Designing a Minibinder for a HEPN Domain Protein

The binder covers a patch of loop and helix on a HEPN domain-containing protein from a Deltaproteobacteria bacterium. The surface mixes exposed hydrophobic side chains with charged ones, many of them acidic.

Target sequence: MRSMQEEGLRLFREAESILKRDAQGALNEKAFNMVVRRAQEAVELALKGALKAMGIDYPKVHDVSPLFSEKLQEKRGVYAADVLERIEEISLWLSESRTPSFYFEREYGLEDAQRALHDAAFVMAEIRKFLFSEAVGGA

Starting minibinder, 92 residues: PPPPPSSSEEIIQDAKELIEYVKILLKHIKEKKIKPKYQKYQLDDAIEYLAEIMEEPEQGPGPGPNFPPAIRLNPPLSEIMRLLQEILDYLQ

Here is the predicted structure of the unmutated complex.
Amino acid sequence: MRSMQEEGLRLFREAESILKRDAQGALNEKAFNMVVRRAQEAVELALKGALKAMGIDYPKVHDVSPLFSEKLQEKRGVYAADVLERIEEISLWLSESRTPSFYFEREYGLEDAQRALHDAAFVMAEIRKFLFSEAVGGA
Amino acid sequence: PPPPPSSSEEIIQDAKELIEYVKILLKHIKEKKIKPKYQKYQLDDAIEYLAEIMEEPEQGPGPGPNFPPAIRLNPPLSEIMRLLQEILDYLQ
């Protein structure tokens, strides 16, 4: 790995693998709590990958979405404000699955798992646009 | 005549990254961007990471009744504690 941009891209590709293989695999096994957990891991890694690609240091916390939102807001024109708010909201709700005090009190169902996969896919699509295209939205 | 500068520099850098994050967290809480139920999680996550940063000099509350000495002798760690206390005060 030569650059922080390349390193961030590698993190993002790993995030895509987690979502497409591990989270979907957990859904196929009806392990709904694990689906939400894997979706959170994918979103966390994708956001960290984006920050890394921008050369932005981040603390080793599970939810860096407030930092991501703030830094992307500074890069005006990359995302609409409502997209950034949606990404932050998704990361926040998924992050509940990672807290020790909350983990044992929460049991997710099929609907939660499906929402987690849908929401994580949204975040992946938005981060992919940022990492692989010019800011003008190439296809 | 102890030596340990490189470990201290790593702790300082980690603390600076956490300071920036906690300042942003406080801003987003004040701007109502984070629903109340998520604010506890965010604080717990930041506090747990702070404890990990401090682990290199000493483990948690073991020998002392308060925060470990590293916070008092490391300005970035003291600033993190102040910011976390400001958030707790705001949420009260």
């Amino acid at each position: 790995m030569r650059s922080m941009q390349e390193e961030g891209l590698r993190l993002f590709r790993e995030a895509e693998s987690i979502l497409k293989r591990d989270a979907q695999g957990a859904l196929n096994e009806k392990a709904f709590n694990m689906v939400v957990r894997r979706a959170q891991e994918a979103v966390e890694l994708a956001l960290k990958g984006a920050l890394k690609a921008m050369g932005i240091d981040y603390p080793k916390v599970h939810d860096v979405s407030p930092l991501f939102s703030e830094k992307l807001q500074e890069k005006r024109g990359v995302y609409a404000a409502d997209v950034l708010e949606r990404i932050e909201e998704i990361s926040l709700w998924l992050s509940e699955s990672r807290t020790p005090s909350f983990y044992f009190e929460r049991e997710y169902g099929l609907e939660d798992a499906q929402r987690a996969l849908h929401d994580a896919a949204f975040v992946m699509a938005e981060i992919r646009k940022f990492l692989f295209s010019e800011a003008v939205g190439g296809a | 005549p102890p030596p340990p500068p490189s470990s201290s520099e790593e702790i300082i850098q980690d603390a600076k990254e956490l300071i920036e994050y906690v300042k942003i967290l406080l801003k987003h809480i004040k701007e109502k961007k984070i629903k109340p139920k998520y604010q506890k999680y965010q604080l717990d996550d930041a506090i747990e990471y702070l404890a990990e940063i401090m682990e290199e000099p000493e483990q948690g509350p073991g020998p002392g009744p308060n925060f470990p000495p590293a916070i008092r002798l490391n300005p970035p760690l003291s600033e993190i504690m102040r910011l976390l206390q400001e958030i707790l005060d705001y949420l009260q």

The binder's first helix lies along the target from Asp57 to Lys71. Its second helix touches the target loop from Pro59 to Asp63 and the helix bearing Leu92 and Trp93. All structures and outcomes here are computed, and no affinity has been measured. Each round mutates the best design so far and is judged against it.

Problem: Round 1 tries Lys27Tyr. Lys27, on the binder's first helix, rests against the target's Glu70 and forms a salt bridge with it. Would the variant be expected to outcompete the starting design?

Solution: No, plausibly it would lose by a wide margin. The model finds no reliable placement for it, so there are no new contacts to inspect. Tyrosine has no positive charge to offer Glu70, and losing that pairing is a likely cause.

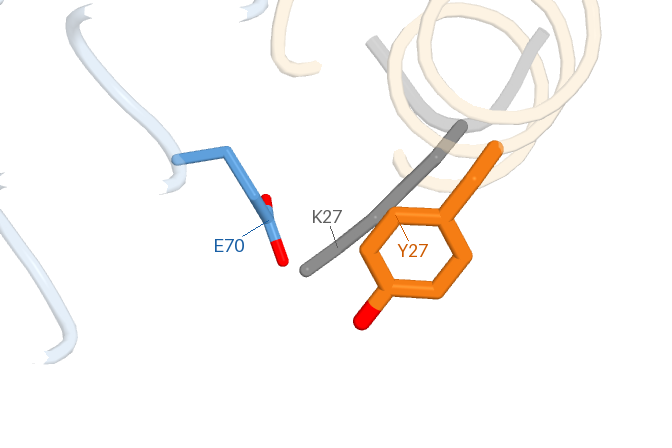
Lys27Tyr beside the target's Glu70, with the old side chain in gray, the new one in orange and target residues in blue. Throughout, dashed lines are the polar contacts of just the one model drawn; a bond that most other predictions lack is treated as absent in the text.

Problem: Round 2 tries Asp45Ala on the second helix. Asp45 sits against the target's Val61 and His62 and hydrogen bonds to the His62 backbone. Does the mutation make the modelled binder stickier?

Solution: No, it is predicted to be far less sticky. Ala45 only grazes Val61, and a new contact between binder Leu25 and target Pro66 does not compensate. A carboxylate can accept hydrogen bonds from backbone NH groups while a methyl group cannot, so the binder probably loses an anchor on this loop.

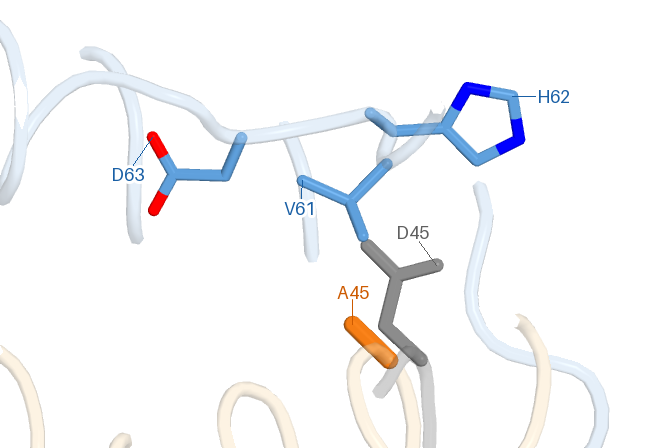
Asp45Ala with the target's Val61, His62 and Asp63.

Problem: Round 3 tries Gln42Tyr. Gln42, on the second helix, hydrogen bonds to the target's Asp63 and leans on Leu92. Do you expect gain, loss or no change?

Solution: A large predicted loss, with no trustworthy model of the complex. The long, rigid tyrosine may simply be too big for the space between Asp63 and Leu92.

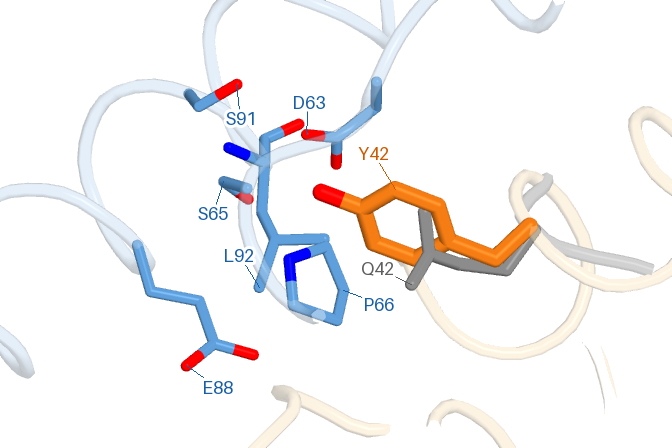
Gln42Tyr, overlaid on the earlier design's pose, near the target's Asp63, Pro66, Glu88 and Leu92.

Problem: Round 4 tries Lys27Arg + Tyr38Gln. Lys27 pairs with the target's Glu70, and Tyr38, on the second helix, lies against Leu92 and Trp93. Would this count as affinity maturation in the model?

Solution: No, it erodes predicted affinity. Arg27 keeps the salt bridge, but Gln38 reaches only Leu92. Despite some new contacts from binder Gln13 and Tyr41, the binder's His28, Ile34 and Lys35 lose their links to the target's Glu88, Leu92 and Glu89, respectively. Removing the ring is a reasonable suspect, though this round cannot separate the mutations.

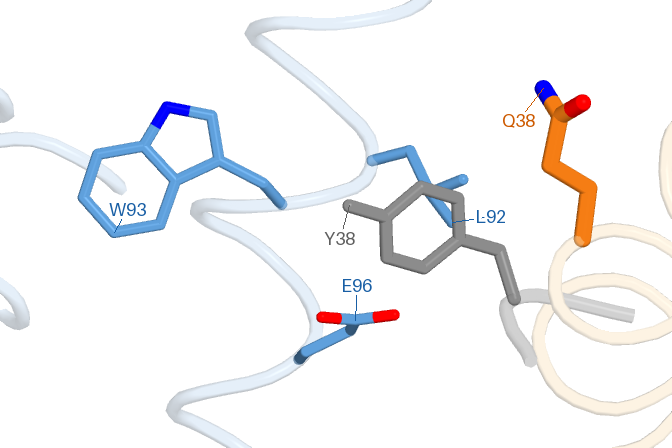
Tyr38Gln with the target's Leu92, Trp93 and Glu96.

Problem: Round 5 tries Leu18Ala + Asp44Ile. Leu18, on the first helix, touches the target's Pro59, while Asp44, on the second, just brushes Ser101. Which predicted bin does the variant belong in: stronger binder, weaker binder or no change?

Solution: Weaker binder, by prediction. Neither new residue keeps steady contact with the target, and binder Asp45 loses its hold on Val61 and His62. Either less hydrophobic cover for Pro59 or a disturbance next door to Asp45 could be responsible.

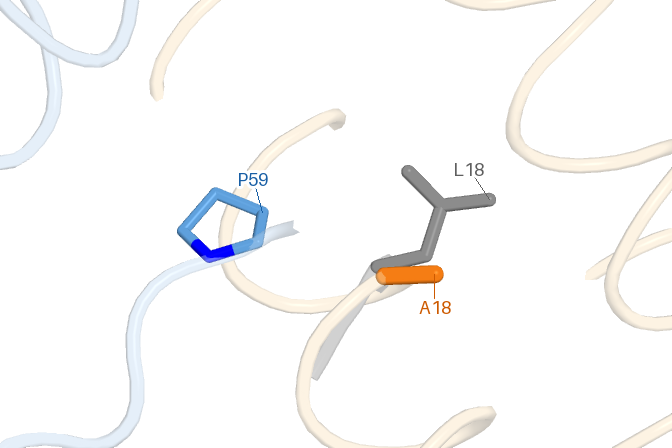
Leu18Ala beside the target's Pro59.

Problem: Round 6 tries Tyr38Met alone, replacing the ring that lies on the target's Leu92 and Trp93. Is this neutral for predicted binding?

Solution: No, it is computed to be detrimental. Met38 still touches both residues and binder Leu25 gains Pro66, but binder Lys35 loses its salt bridge to Glu89. Hydrophobic contact alone seems insufficient here. A flat, rigid ring may fit better and help hold the neighboring binder loop in place.

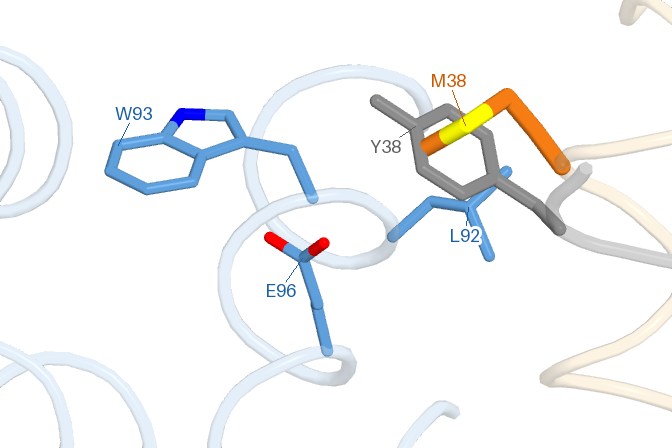
Tyr38Met with the target's Leu92, Trp93 and Glu96.

Problem: Round 7 tries Ile24Trp + Asp45Asn. Ile24, on the first helix, nestles against the target's Pro66, Leu67 and Glu70, and Asp45 holds the His62 backbone. Would this variant be expected to outcompete the starting design?

Solution: No, plausibly it would lose heavily, and its position on the target is uncertain. Tryptophan could crowd the target helix, while asparagine keeps aspartate's shape but gives up its charge. Either or both could do the damage.

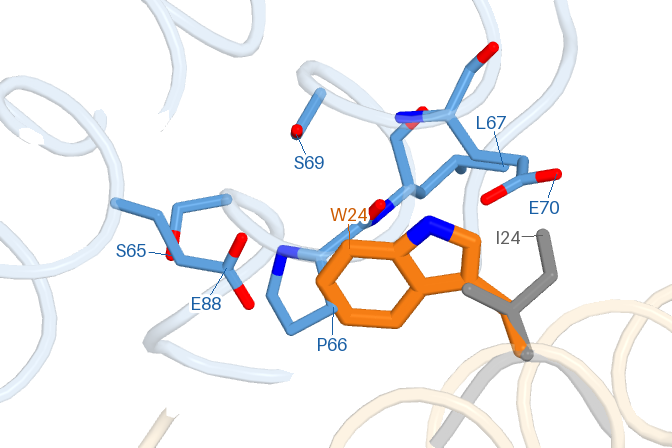
Ile24Trp, overlaid on the earlier design's pose, near the target's Pro66, Leu67, Ser69 and Glu70.

Problem: Round 8 tries Gln42Leu, at the residue that hydrogen bonds to the target's Asp63 and touches Leu92. Does it make the modelled binder stickier?

Solution: Yes, it is predicted to be stickier, and Gln42Leu is carried forward in the best design so far. Leu42 gives up the hydrogen bond but fits against both Asp63 and Leu92, and binder Leu25 now meets Pro66. Recalling the tyrosine of round 3, we can infer that this site prefers a compact hydrophobic side chain, which buries nonpolar surface without crowding.

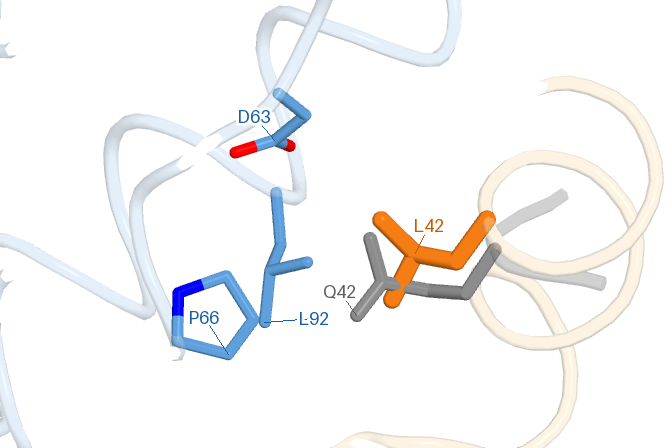
Gln42Leu among the target's Asp63, Pro66 and Leu92.

Problem: Round 9 tries Tyr21Met. Tyr21, on the first helix, covers the target's Pro59 and Val61 and hydrogen bonds to the Asp63 backbone. Should we expect gain, loss or no change?

Solution: A large predicted loss, and the variant cannot be placed with confidence. Tyrosine supplies both a broad face for packing and a hydroxyl for hydrogen bonding, and flexible methionine probably replaces neither well.

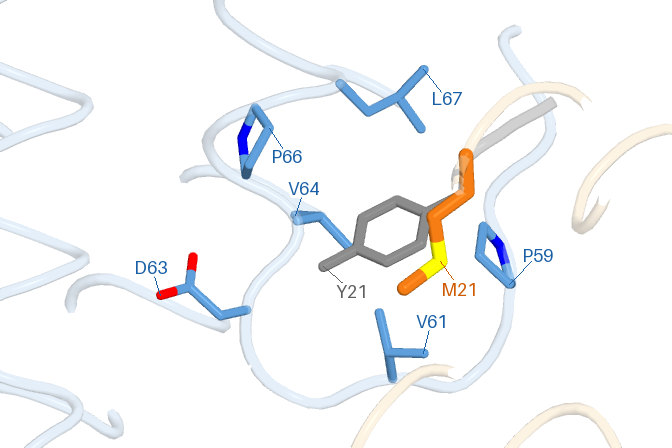
Tyr21Met, overlaid on the earlier design's pose, near the target's Pro59, Val61, Asp63 and Leu67.

Problem: Round 10 tries Asp45Phe. In the best design so far, Asp45 touches the target's Val61 and His62 and hydrogen bonds to the backbone of both His62 and Asp63. Would this mature the computed affinity?

Solution: No, it sharply erodes predicted affinity, leaving no dependable bound arrangement. Since small alanine and large phenylalanine both fare badly, size alone is an unlikely explanation. The loop appears to want aspartate's hydrogen-bonding carboxylate.

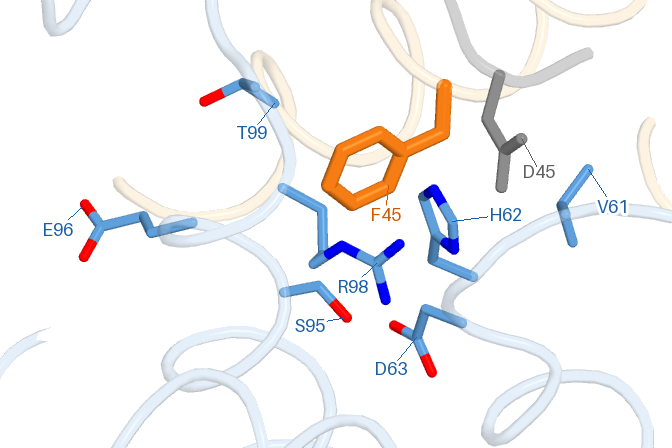
Asp45Phe near the target's Val61, His62, Asp63, Ser95 and Thr99.

Problem: Round 11 tries Ile24Val + His28Arg, both on the first helix. Ile24 touches the target's Pro66, Leu67 and Glu70, while His28 rests on Pro66 and hydrogen bonds to Glu70. Is the prediction a stronger binder, a weaker binder or no change?

Solution: A stronger binder is predicted, and both mutations join Gln42Leu in the best design so far. Val24 keeps Leu67 and Glu70. Arg28 still rests on Pro66, forms salt bridges with Glu70 and Glu88, and hydrogen bonds to Gln73. Binder Tyr21 also gains Leu67, although binder Glu31 comes near the like charge of Glu70. A long, positive side chain suits this acidic patch, and valine may give it room, but neither mutation is tested alone.

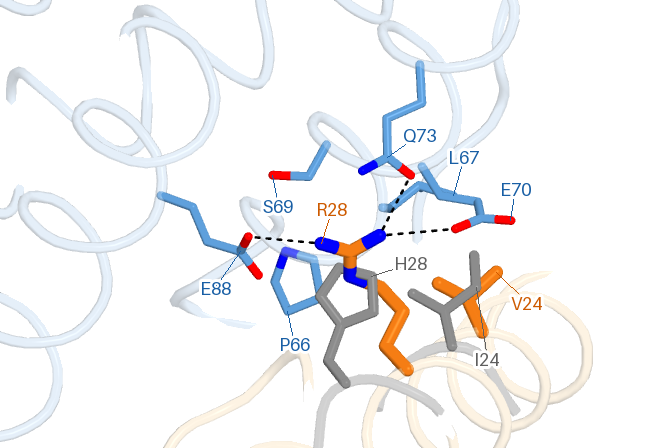
Ile24Val + His28Arg with the target's Pro66, Leu67, Glu70, Gln73 and Glu88.

Problem: Round 12 tries Tyr38Leu + Tyr49Phe on the second helix. Tyr38 now hydrogen bonds to the target's Glu89 and lies against Glu89, Leu92, Trp93 and Glu96. Tyr49 covers Pro59, Lys60 and Val61. Is the pair neutral for predicted binding?

Solution: No, the model finds it detrimental. Leu38 touches only Leu92 and Ser95, Phe49 loses Val61, and contacts along the first helix shuffle. The result fits the earlier signs that position 38 prefers tyrosine, though Phe49 may share the blame.

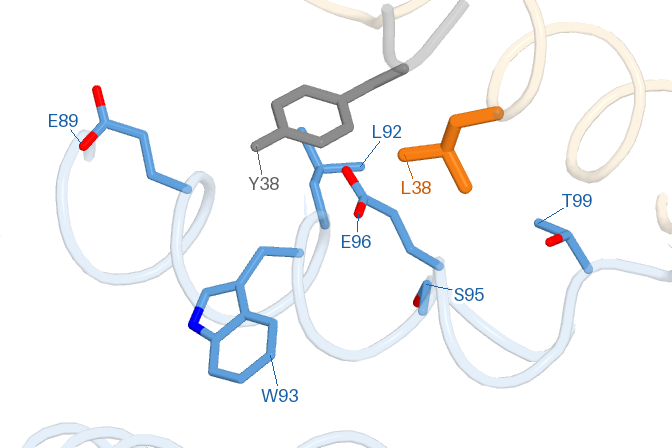
Tyr38Leu with the target's Glu89, Leu92, Trp93, Ser95 and Glu96.

Problem: Round 13 tries Gln13Arg. Gln13, on the first helix, makes only glancing contact with the target's Asp57. Would this variant be expected to outcompete the best design so far?

Solution: Plausibly not, as they look evenly matched, and Gln13 stays. Arg13 makes no lasting contact with the target. An opposite charge at the rim probably adds little when the side chain can remain in water.

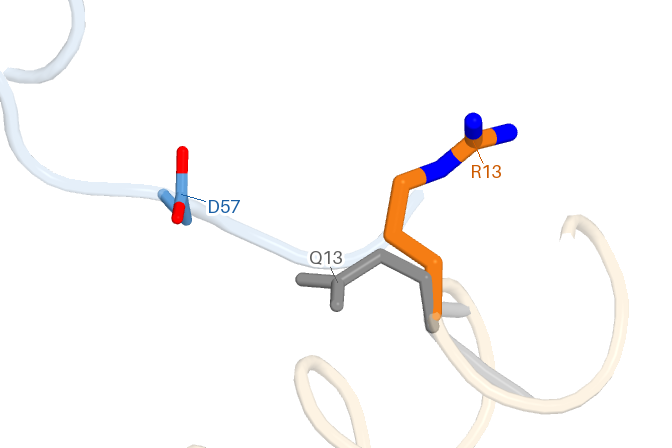
Gln13Arg near the target's Asp57.

Problem: Round 14 tries Glu17Ala + Tyr41Gln. Glu17, on the first helix, touches the target's Tyr58 and the like-charged Asp57. Tyr41, on the second, lies on Ser95 and Glu96. Does the pair make the modelled binder stickier?

Solution: No, it is predicted to be about equally sticky, and neither mutation is kept. Ala17 touches Asp57, Tyr58 and Pro59. Gln41 touches Ser95, Glu96 and Thr99 and hydrogen bonds to the Leu92 backbone. These promising contacts do not explain the flat result; both sites may be tolerant, or the effects may cancel.

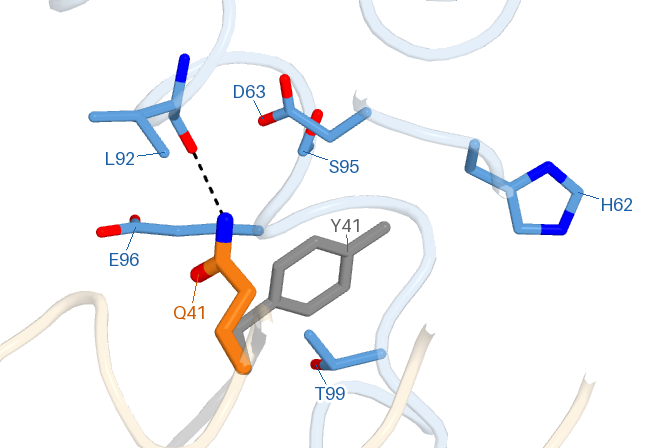
Tyr41Gln with the target's Leu92, Ser95, Glu96 and Thr99.

Problem: Round 15 tries Leu18His + Lys35Leu. Leu18 sits on the target's Pro59, and Lys35, in the loop between the binder helices, forms a salt bridge with Glu89. Do you expect gain, loss or no change?

Solution: A large predicted loss, with no convincing complex. One mutation makes a hydrophobic contact more polar and the other removes a charge pair. Each is a plausible cause, and we cannot divide the cost between them.

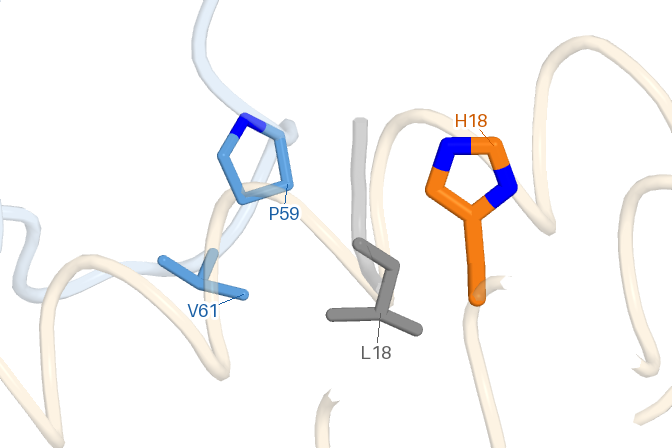
Leu18His, overlaid on the earlier design's pose, near the target's Pro59 and Val61.

Problem: Round 16 tries Tyr49Gly, removing the ring that covers the target's Pro59, Lys60 and Val61. Would this count as affinity maturation in the model?

Solution: No, predicted affinity stays about flat, and Tyr49 is retained. Gly49 scarcely reaches Lys60 and binder Leu25 loses Pro66, but binder Glu10 and Asp14 form new salt bridges with Lys60. Those may offset the lost packing, so a side chain that touches a lot of surface need not be indispensable.

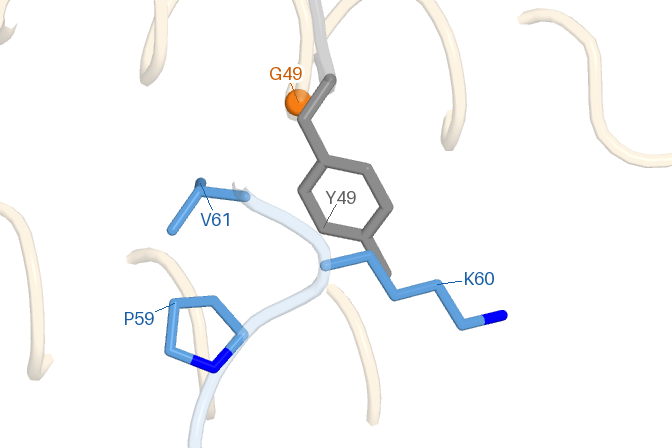
Tyr49Gly with the target's Pro59, Lys60 and Val61.

The best design overall comes from round 11 and carries Ile24Val + His28Arg + Gln42Leu. It is predicted to bind far better than the starting design, and its interface is modelled with confidence.

Final sequence: PPPPPSSSEEIIQDAKELIEYVKVLLKRIKEKKIKPKYQKYLLDDAIEYLAEIMEEPEQGPGPGPNFPPAIRLNPPLSEIMRLLQEILDYLQ

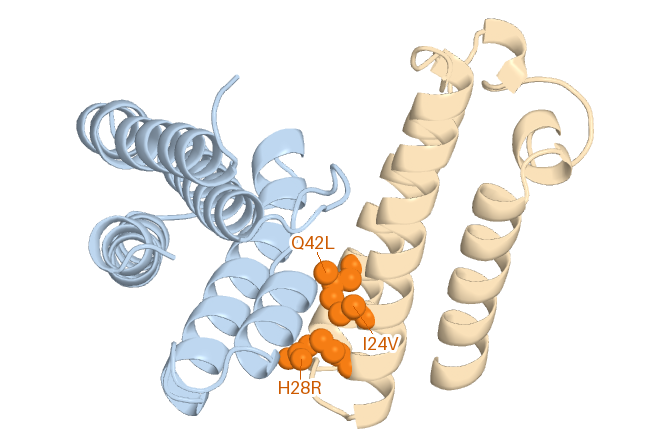
The whole final complex, with the target in pale blue, the binder in pale orange and the side chains that differ from the start as orange spheres.

So what does this target want from a binder? On its Pro59 to Asp63 loop, the predictions favor tyrosine at binder position 21 and aspartate at 45, both hydrogen bonding to the backbone. Around the target's Leu92 and Trp93, they favor compact leucine at 42 and the tyrosine ring at 38. Facing the target's Glu70 and Glu88, they favor positive charge at 27 and 28, with small valine alongside at 24. Leu18 and Lys35 also look worth keeping, although the evidence at binder positions 18, 24, 28 and 35 comes only from paired mutations.

Binder positions 13 and 49, and perhaps 17 and 41, appear more forgiving. The predictions argue against bulky aromatics at 27, 42, 45 and possibly 24, against replacing the tyrosines at 21 and 38, and against giving up the carboxylate that holds the target's loop.